The target is a glycoside hydrolase from Mycolicibacterium agri.

Target sequence: MQVDTILAARAVSAAFPEILDIGGVRSDPLKWHPHGLAIDVMIPNARSEEGKALGDSVLAYVLANAERFGVVHAIWRQTIYRPDGSKRVMKSRGSDTANHYDHVHVATKGGGYPSEGQTFLR

Starting nanobody, numbered sequentially along the chain: EVQLVESGGGLVQPGGSLRLSCAASGYTLSNAFTGWYRQAPGKGREFVAAITANDRTLYADSVKGRFTISRDNSKNTVYLQMNSLRAEDTAVYYCAAFGISRPRYNYWGQGTQVTVSS

The predicted pose of the binder on its target:
């Protein structure tokens, strides 16, 4: 993962201890995950009221810190959010996972990979 | 129309305390992620503290143990209790509410000045 994406993942994990799984680099038709520019914050019991509230809180935290994390957009519950305050309901992709009902997707500007000789995550 | 109005800023000596208030109208803060941000001259806006709809509290490392965020739902108001203030806490403090139930998801107050000076 690139440095902005690492920072976002670490910050979310520290702020929300009940988050047990954050996905990063993976195959995807779009550039975000394959290039280390995105994380999927998996929300336990995402369809419950508790899960929805947790996902909403993760989303709000990420967007509130968009400059710090280099956030380009986030997606939660079939809605894409941008740092300028705009949001748009997305076209259904046919499943909860594809529509982001079980995770908060966060995309970043990246900021490059950690350089050789550095042993930090920010 | 949504409005967030901060109050409680002022001049205080190092080691002192202030309590900031953020009163909302046109929006119910119990349904929102509400936070405090600060901006010192020549610096970017910095996260300070937040409270979620489920009463989870979040703090920047620089303020943990000194600042406490709380919400009074009966007054639709969020507070920031700031103790053990230091010169580096000098900034304009902004209240912000992040709610996903409206077309625009973020709302900001106008800010209140906090100055910590001996």
């Amino acid at each position: 993962m690139q440095v902005d994406t690492i920072l976002a993942a670490r910050a979310v994990s520290a702020a929300f201890p009940e988050i047990l799984d954050i996905g990063g680099v993976r195959s995807d038709p779009l550039k975000w995950h394959p290039h280390g520019l995105a994380i999927d914050v998996m929300i336990p019991n995402a369809r419950s009221e508790e899960g929805k509230a947790l996902g909403d809180s993760v989303l709000a935290y990420v967007l509130a810190n968009a400059e710090r994390f280099g956030v380009v957009h986030a997606i939660w519950r079939q809605t894409i959010y941008r740092p300028d305050g705009s949001k748009r309901v997305m076209k259904s992709r046919g499943s909860d996972t594809a529509n982001h009902y079980d995770h908060v997707h966060v995309a970043t500007k990246g900021g490059g990979y950690p350089s050789e000789g550095q042993t930090f995550l920010r | 129309e949504v409005q967030l109005v901060e109050s409680g800023g002022g001049l205080v000596q190092p080691g002192g305390s202030l309590r900031l208030s953020c009163a909302a109208s046109g929006y119910t803060l119990s349904n929102a992620f509400t936070g405090w941000y600060r901006q010192a001259p020549g610096k970017g806006r910095e996260f300070v503290a937040a409270i979620t709809a489920n009463d989870r509290t979040l703090y920047a490392d620089s303020v943990k143990g000194r600042f406490t965020i709380s919400r009074d739902n009966s007054k639709n108001t969020v507070y920031l209790q700031m103790n053990s203030l230091r010169a580096e806490d000098t900034a304009v403090y902004y209240c912000a509410a992040f709610g996903i139930s409206r077309p625009r998801y973020n709302y900001w107050g106008q800010g209140t000045q906090v100055t910590v000076s001996s």

All structures and binding changes here are computed predictions, not laboratory measurements.

## Round 1

Is Phe33Met/Phe98Leu/Tyr105Asp a predicted improvement or regression over the starting nanobody? A large regression, with no reliable binding pose. In CDR1, Phe33 lies against the target's helical Ala60 and Tyr61. In CDR3, Phe98 covers target Ala64, while Tyr105 contacts Leu63 and the strand residues Tyr81, Arg82, Gly85 and Ser86. Removing all three rings probably sacrifices too much nonpolar contact.

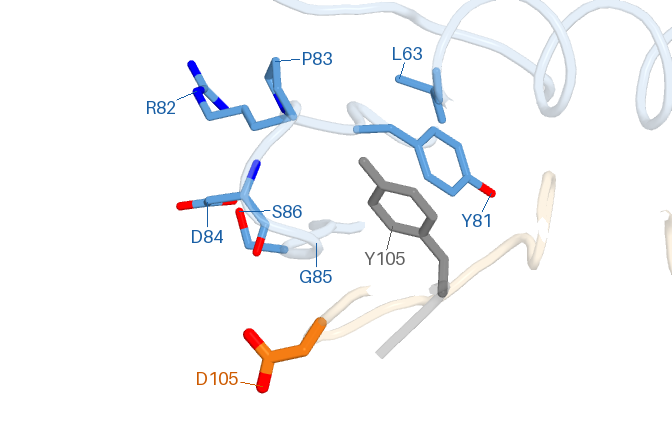
Tyr105Asp overlaid on the earlier pose near target Leu63, Tyr81 and Arg82, with the old side chain gray, the new orange and target residues blue. Here and below, any dashes link polar atoms that lie close in one sampled model; the text counts only contacts that most of the models share.

## Round 2

Is Ile100His/Arg102Asp expected to strengthen, weaken or preserve binding? It weakens it sharply, by this estimate, leaving the pose uncertain. Both CDR3 residues make backbone hydrogen bonds to target Lys87, and Ile100 also rests against Asp56 and Tyr81. Polar histidine may fit poorly there, or the new aspartate may be repelled by target Asp56.

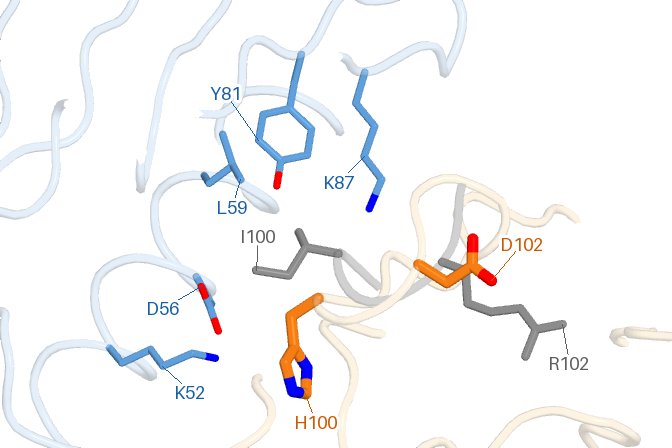
Ile100His/Arg102Asp overlaid on the earlier pose near target Asp56, Tyr81 and Lys87.

## Round 3

Does Pro103Trp/Tyr105Met hold the target as well in the model? No, far less well, and it finds no dependable placement. Pro103 only grazes target Gly85 and Lys87, but its rigidity may shape CDR3. Methionine also lacks Tyr105's broad, flat ring.

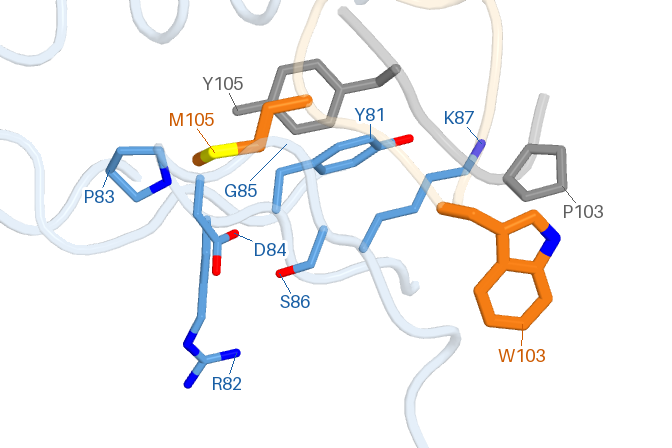
Pro103Trp/Tyr105Met overlaid on the earlier pose near target Tyr81, Gly85 and Lys87.

## Round 4

Does Tyr105Thr/Asn106Ser raise, lower or preserve predicted binding? It lowers it, and the pose is unresolved. Asn106 only brushes target Pro83 and Gly85, so the likelier cost is that short threonine cannot span Leu63 and Tyr81 as tyrosine does.

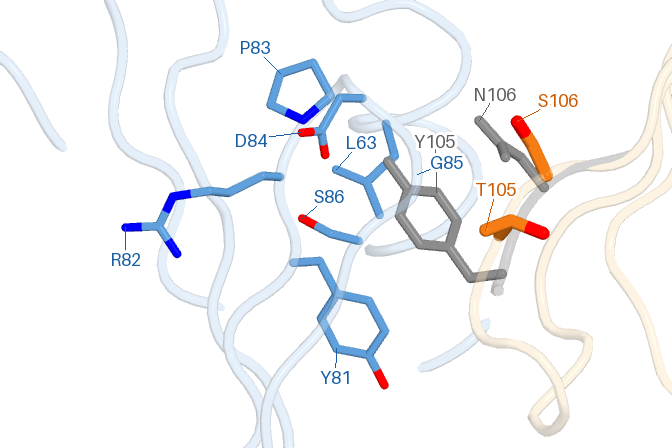
Tyr105Thr/Asn106Ser overlaid on the earlier pose near target Leu63, Tyr81 and Pro83.

## Round 5

Is Arg56Lys/Leu58Glu predicted to bind more tightly or loosely? Much more loosely, without a trustworthy pose. In CDR2, Arg56 lies against target Phe16 and forms a salt bridge with Glu18, while Leu58 meets Ala15 and Tyr61. Lysine keeps the charge but loses arginine's flat tip, and glutamate probably suits the nonpolar patch badly.

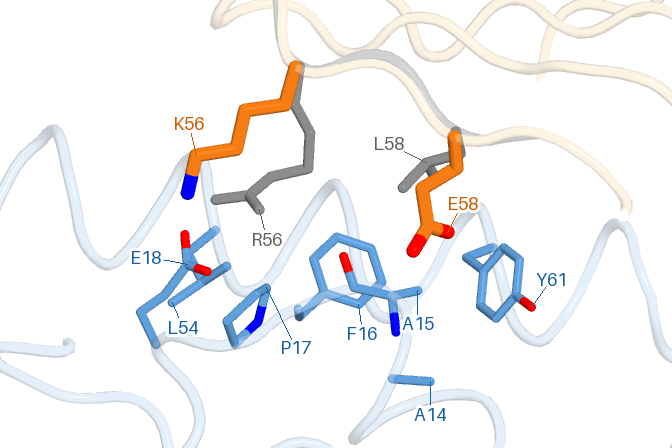
Arg56Lys/Leu58Glu overlaid on the earlier pose near target Ala15, Phe16, Glu18 and Tyr61.

## Round 6

Is Asn54Ser/Leu58Val/Tyr105Leu a modelled improvement or regression? A large regression, with no settled pose, so the starting design remains the running best. Asn54 hardly reaches target Ala53. The other mutations shrink side chains that make substantial contacts, suggesting that nonpolar character needs enough reach as well.

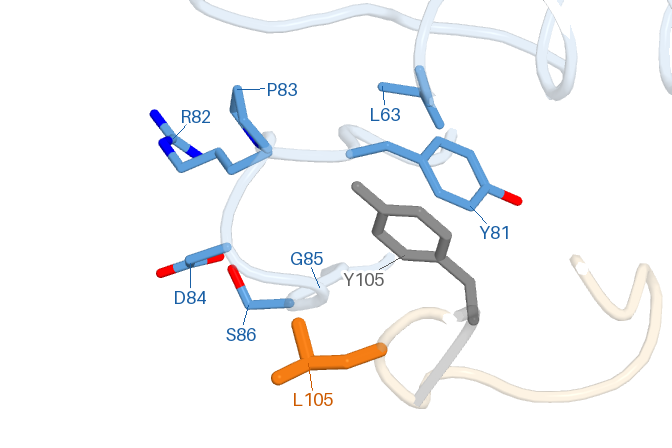
Tyr105Leu overlaid on the earlier pose near target Leu63, Tyr81 and Arg82.

## Round 7

Is Leu58Ile/Ile100Leu expected to strengthen, weaken or preserve binding? It strengthens it, by this estimate, and both mutations enter the running best. Ile58 keeps target Ala15 and Tyr61 and adds Phe16. Leu100 keeps its predecessor's contacts and also reaches target Leu59. Moving a branch point may improve the nonpolar fit at either site.

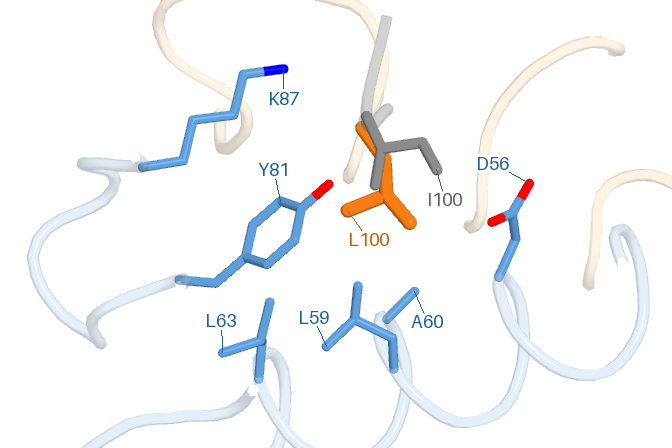
Ile100Leu beside target Asp56, Leu59, Tyr81 and Lys87.

## Round 8

Does Leu100Ile/Pro103Val hold on as well as the running best in the model? No, much less well, and its placement is uncertain. Ile100 did not reach target Leu59 before, yet it supported a pose, so losing the proline's constraint on CDR3 may add to the damage.

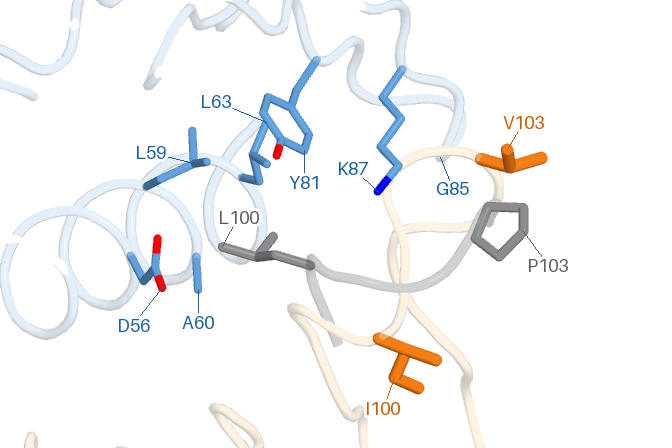
Leu100Ile/Pro103Val overlaid on the earlier pose near target Leu59, Tyr81 and Lys87.

## Round 9

Does Ile58Asp/Asn106Ser raise, lower or preserve predicted binding? It lowers it greatly, yielding no reliable pose. Asn106 only skims target Pro83, Asp84 and Gly85. Burying aspartate's charge against Ala15, Phe16 and Tyr61 is the more plausible penalty.

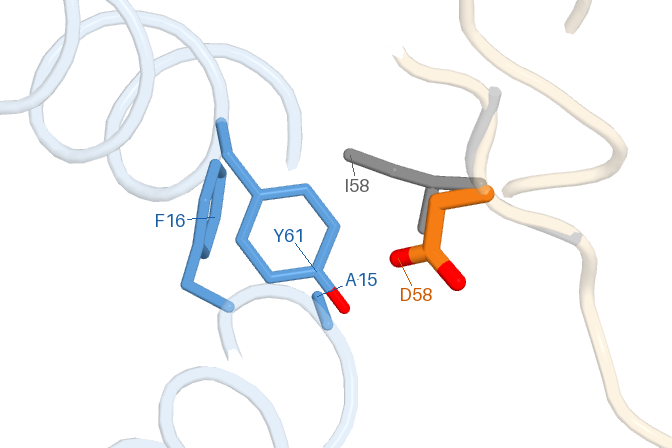
Ile58Asp overlaid on the earlier pose near target Ala15, Phe16 and Tyr61.

## Round 10

Is Arg56Glu/Tyr105Asn predicted to be a tighter or looser binder? Far looser, with no clear docking position. Glutamate would face target Glu18 with a like charge, replacing a salt bridge, and asparagine offers little surface to Leu63 and Tyr81.

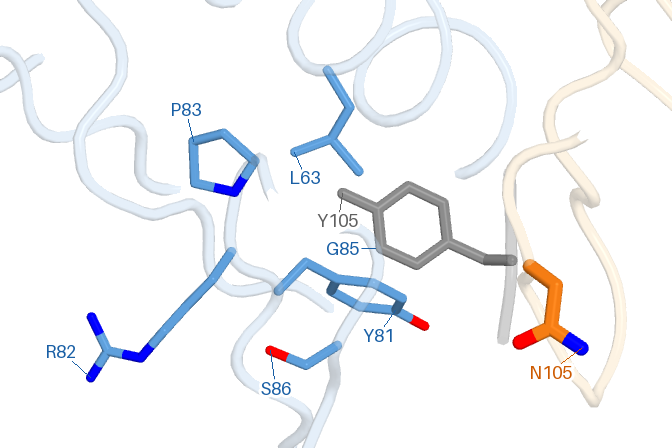
Tyr105Asn overlaid on the earlier pose near target Leu63, Tyr81 and Arg82.

## Round 11

Is Thr52Glu/Arg56Val/Ile58Tyr a predicted improvement or regression? A large regression, and the pose is undetermined. All three sit in CDR2. Glutamate brings charge to Thr52's contact with target Ser57, valine cannot pair with Glu18, and tyrosine may crowd Phe16 and Tyr61.

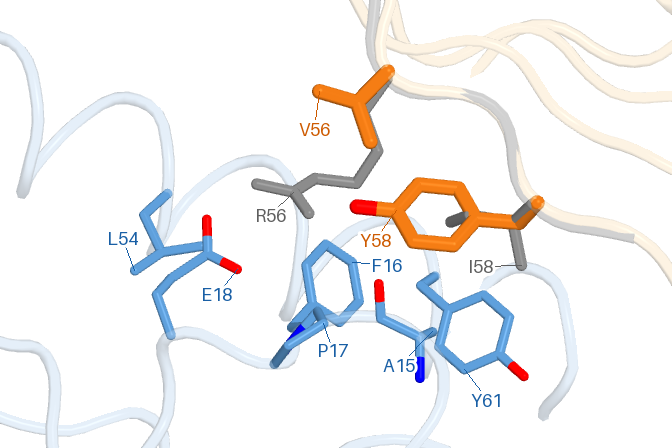
Arg56Val/Ile58Tyr overlaid on the earlier pose near target Phe16, Glu18 and Tyr61.

## Round 12

Is Phe98Tyr/Arg102Leu expected to strengthen, weaken or preserve binding? It strengthens it, by this estimate, and both mutations join the running best. Tyr98 adds target Leu63 to its Ala64 contact, and binder Tyr105 regains contact with Arg82. Leu102 keeps the backbone hydrogen bond to target Lys87, and removing a positive charge beside that lysine may help.

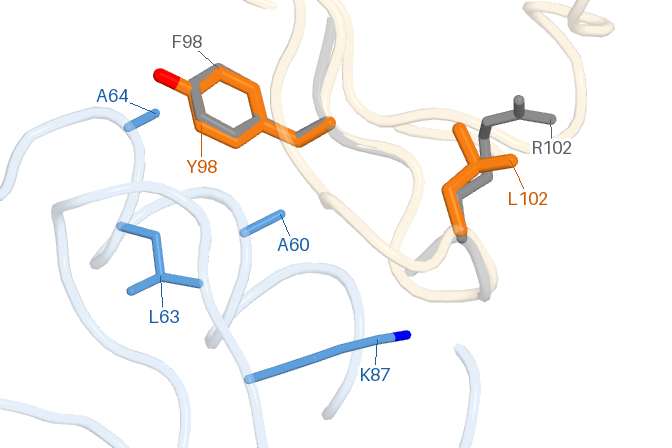
Phe98Tyr/Arg102Leu beside target Leu63, Ala64 and Lys87.

## Round 13

Does Phe33Trp/Asn106Gln hold on as well in the model? No, far less well. Trp33 adds target Ser57 to Ala60, Tyr61 and Ala64, while Gln106 stays peripheral and binder Arg56 gains a hydrogen bond to Ala15's backbone. However, binder Tyr98 loses Leu63 and Tyr105 loses Arg82. The larger ring may displace CDR3, though these contacts hardly explain so large a drop.

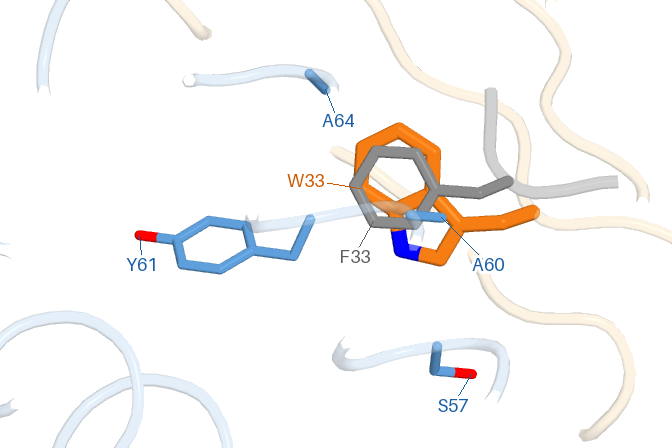
Phe33Trp beside target Ser57, Ala60, Tyr61 and Ala64.

## Round 14

Does Ser101Phe/Tyr105Phe raise, lower or preserve predicted binding? It lowers it greatly. Phe101, like serine, only grazes target Lys87. Phe105 keeps Leu63, Tyr81 and Gly85 but loses Ser86 and Arg82, including the hydrogen bond to Arg82's backbone. Binder Tyr98 and Arg104 also lose contacts, suggesting a loop shift that either mutation could cause.

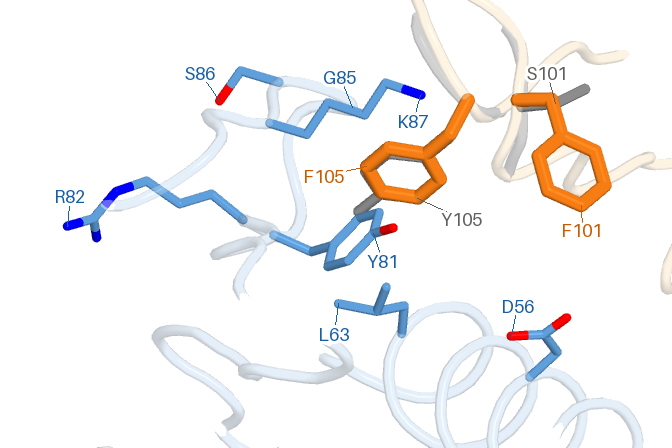
Ser101Phe/Tyr105Phe beside target Tyr81, Arg82, Ser86 and Lys87.

## Round 15

Is Leu100Ile/Pro103Ser/Tyr105Pro predicted to bind more tightly or loosely? Much more loosely, with no credible pose. Proline at 105 removes both the aromatic ring and the backbone NH, which may break the backbone pairing with target Gly85. Ser103 could loosen the loop, and Ile100 may forfeit target Leu59.

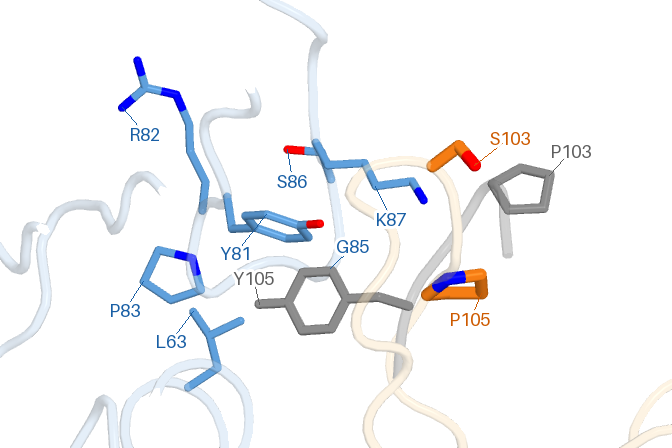
Pro103Ser/Tyr105Pro overlaid on the earlier pose near target Tyr81, Gly85 and Lys87.

## Round 16

Is Thr28Pro/Arg104Lys/Tyr105Phe a modelled improvement or regression? An improvement, and all three enter the running best. Phe105 trades target Arg82 for Lys87, keeping its other contacts and the backbone bond with Gly85. Lys104 gives up arginine's hydrogen bond to target Asp84's backbone, while binder Asn106 gains one to Pro83's and Phe47 loses Tyr61. Position 28, in CDR1, makes no lasting contact.

The contacts do not clearly explain the gain. Tyrosine's hydroxyl appears dispensable here, which casts suspicion on Ser101Phe in round 14.

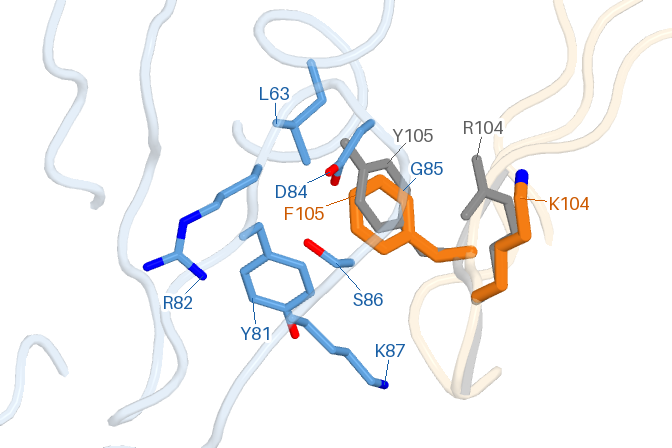
Arg104Lys/Tyr105Phe beside target Tyr81, Asp84, Gly85 and Lys87.

## Round 17

Is Ile58Ala/Lys104Phe/Phe105Leu expected to strengthen, weaken or preserve binding? It weakens it severely, by this estimate, and no stable placement emerges. Alanine probably leaves a gap by target Phe16 and Tyr61, and leucine removes the ring beside Tyr81. Lys104 only brushes target Asp84 and Gly85, so its replacement is harder to judge.

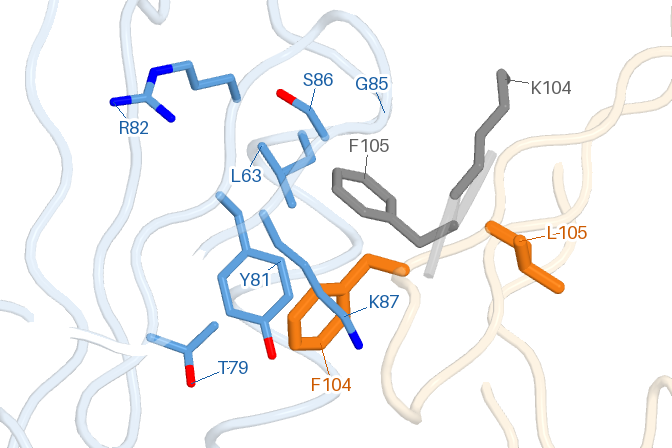
Lys104Phe/Phe105Leu overlaid on the earlier pose near target Leu63, Tyr81 and Gly85.

## Round 18

Does Tyr98Phe/Leu102Ile hold on as well in the model? No, much less well. Phe98 retains target Leu63 and Ala64, but Ile102 loses the backbone bond to Lys87 and Phe105 loses its bond with Gly85. Binder Lys64 also approaches the like-charged target Arg122. Isoleucine's branching next to the backbone may distort CDR3, though neither mutation is tested alone.

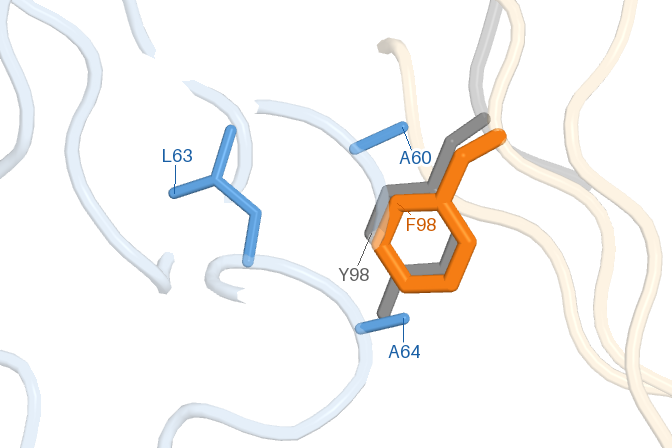
Tyr98Phe beside target Ala60, Leu63 and Ala64.

## Round 19

Does Asn31Leu/Gly99Ile raise, lower or preserve predicted binding? It roughly preserves it, and the running best is unchanged. Neither position, in CDR1 and CDR3 respectively, steadily contacts the target before or after, although binder Phe47 regains target Tyr61. Nonpolar bulk that does not reach the target seems to add little.

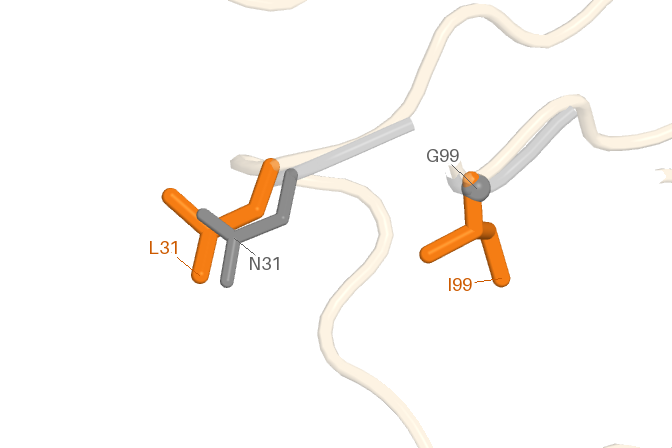
Asn31Leu/Gly99Ile, with no target residue close enough to draw.

## What the predictions favor

The best design comes from round 16 and carries Thr28Pro/Leu58Ile/Phe98Tyr/Ile100Leu/Arg102Leu/Arg104Lys/Tyr105Phe. It is predicted to bind far better than the start, with a confidently modelled interface.

Final sequence: EVQLVESGGGLVQPGGSLRLSCAASGYPLSNAFTGWYRQAPGKGREFVAAITANDRTIYADSVKGRFTISRDNSKNTVYLQMNSLRAEDTAVYYCAAYGLSLPKFNYWGQGTQVTVSS

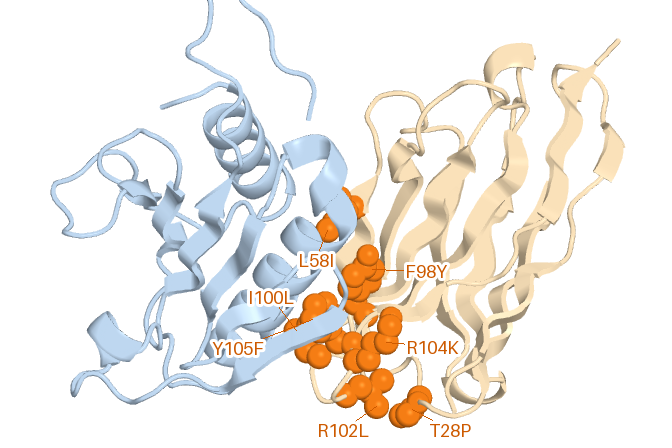
The final complex, with the target pale blue, the binder pale orange and side chains that differ from the start as orange spheres.

Because mutations always come in groups, preferences at single positions are inferences. Along the target helix from Asp56 to Ala64, the predictions favor well-fitted, largely nonpolar side chains: binder Phe33, Tyr98 and Leu100. The framework supports them, with Tyr37 at target Ala64, Phe47 at Asn65 and Arg45 in a salt bridge with Glu67. In CDR2, they favor Ile58 against target Ala15, Phe16 and Tyr61, and Arg56 paired with Glu18.

At the target's strands, they favor an aromatic ring at binder position 105 and a CDR3 shape that keeps backbone bonds from Leu100 and Leu102 to Lys87 and from Phe105 to Gly85. They disfavor nonaromatic residues at 105, charged, smaller or much larger residues at 58, and replacing Arg56 or Pro103. Extra bulk at 33 or 101 and isoleucine at 102 also appear only in designs predicted to bind much worse.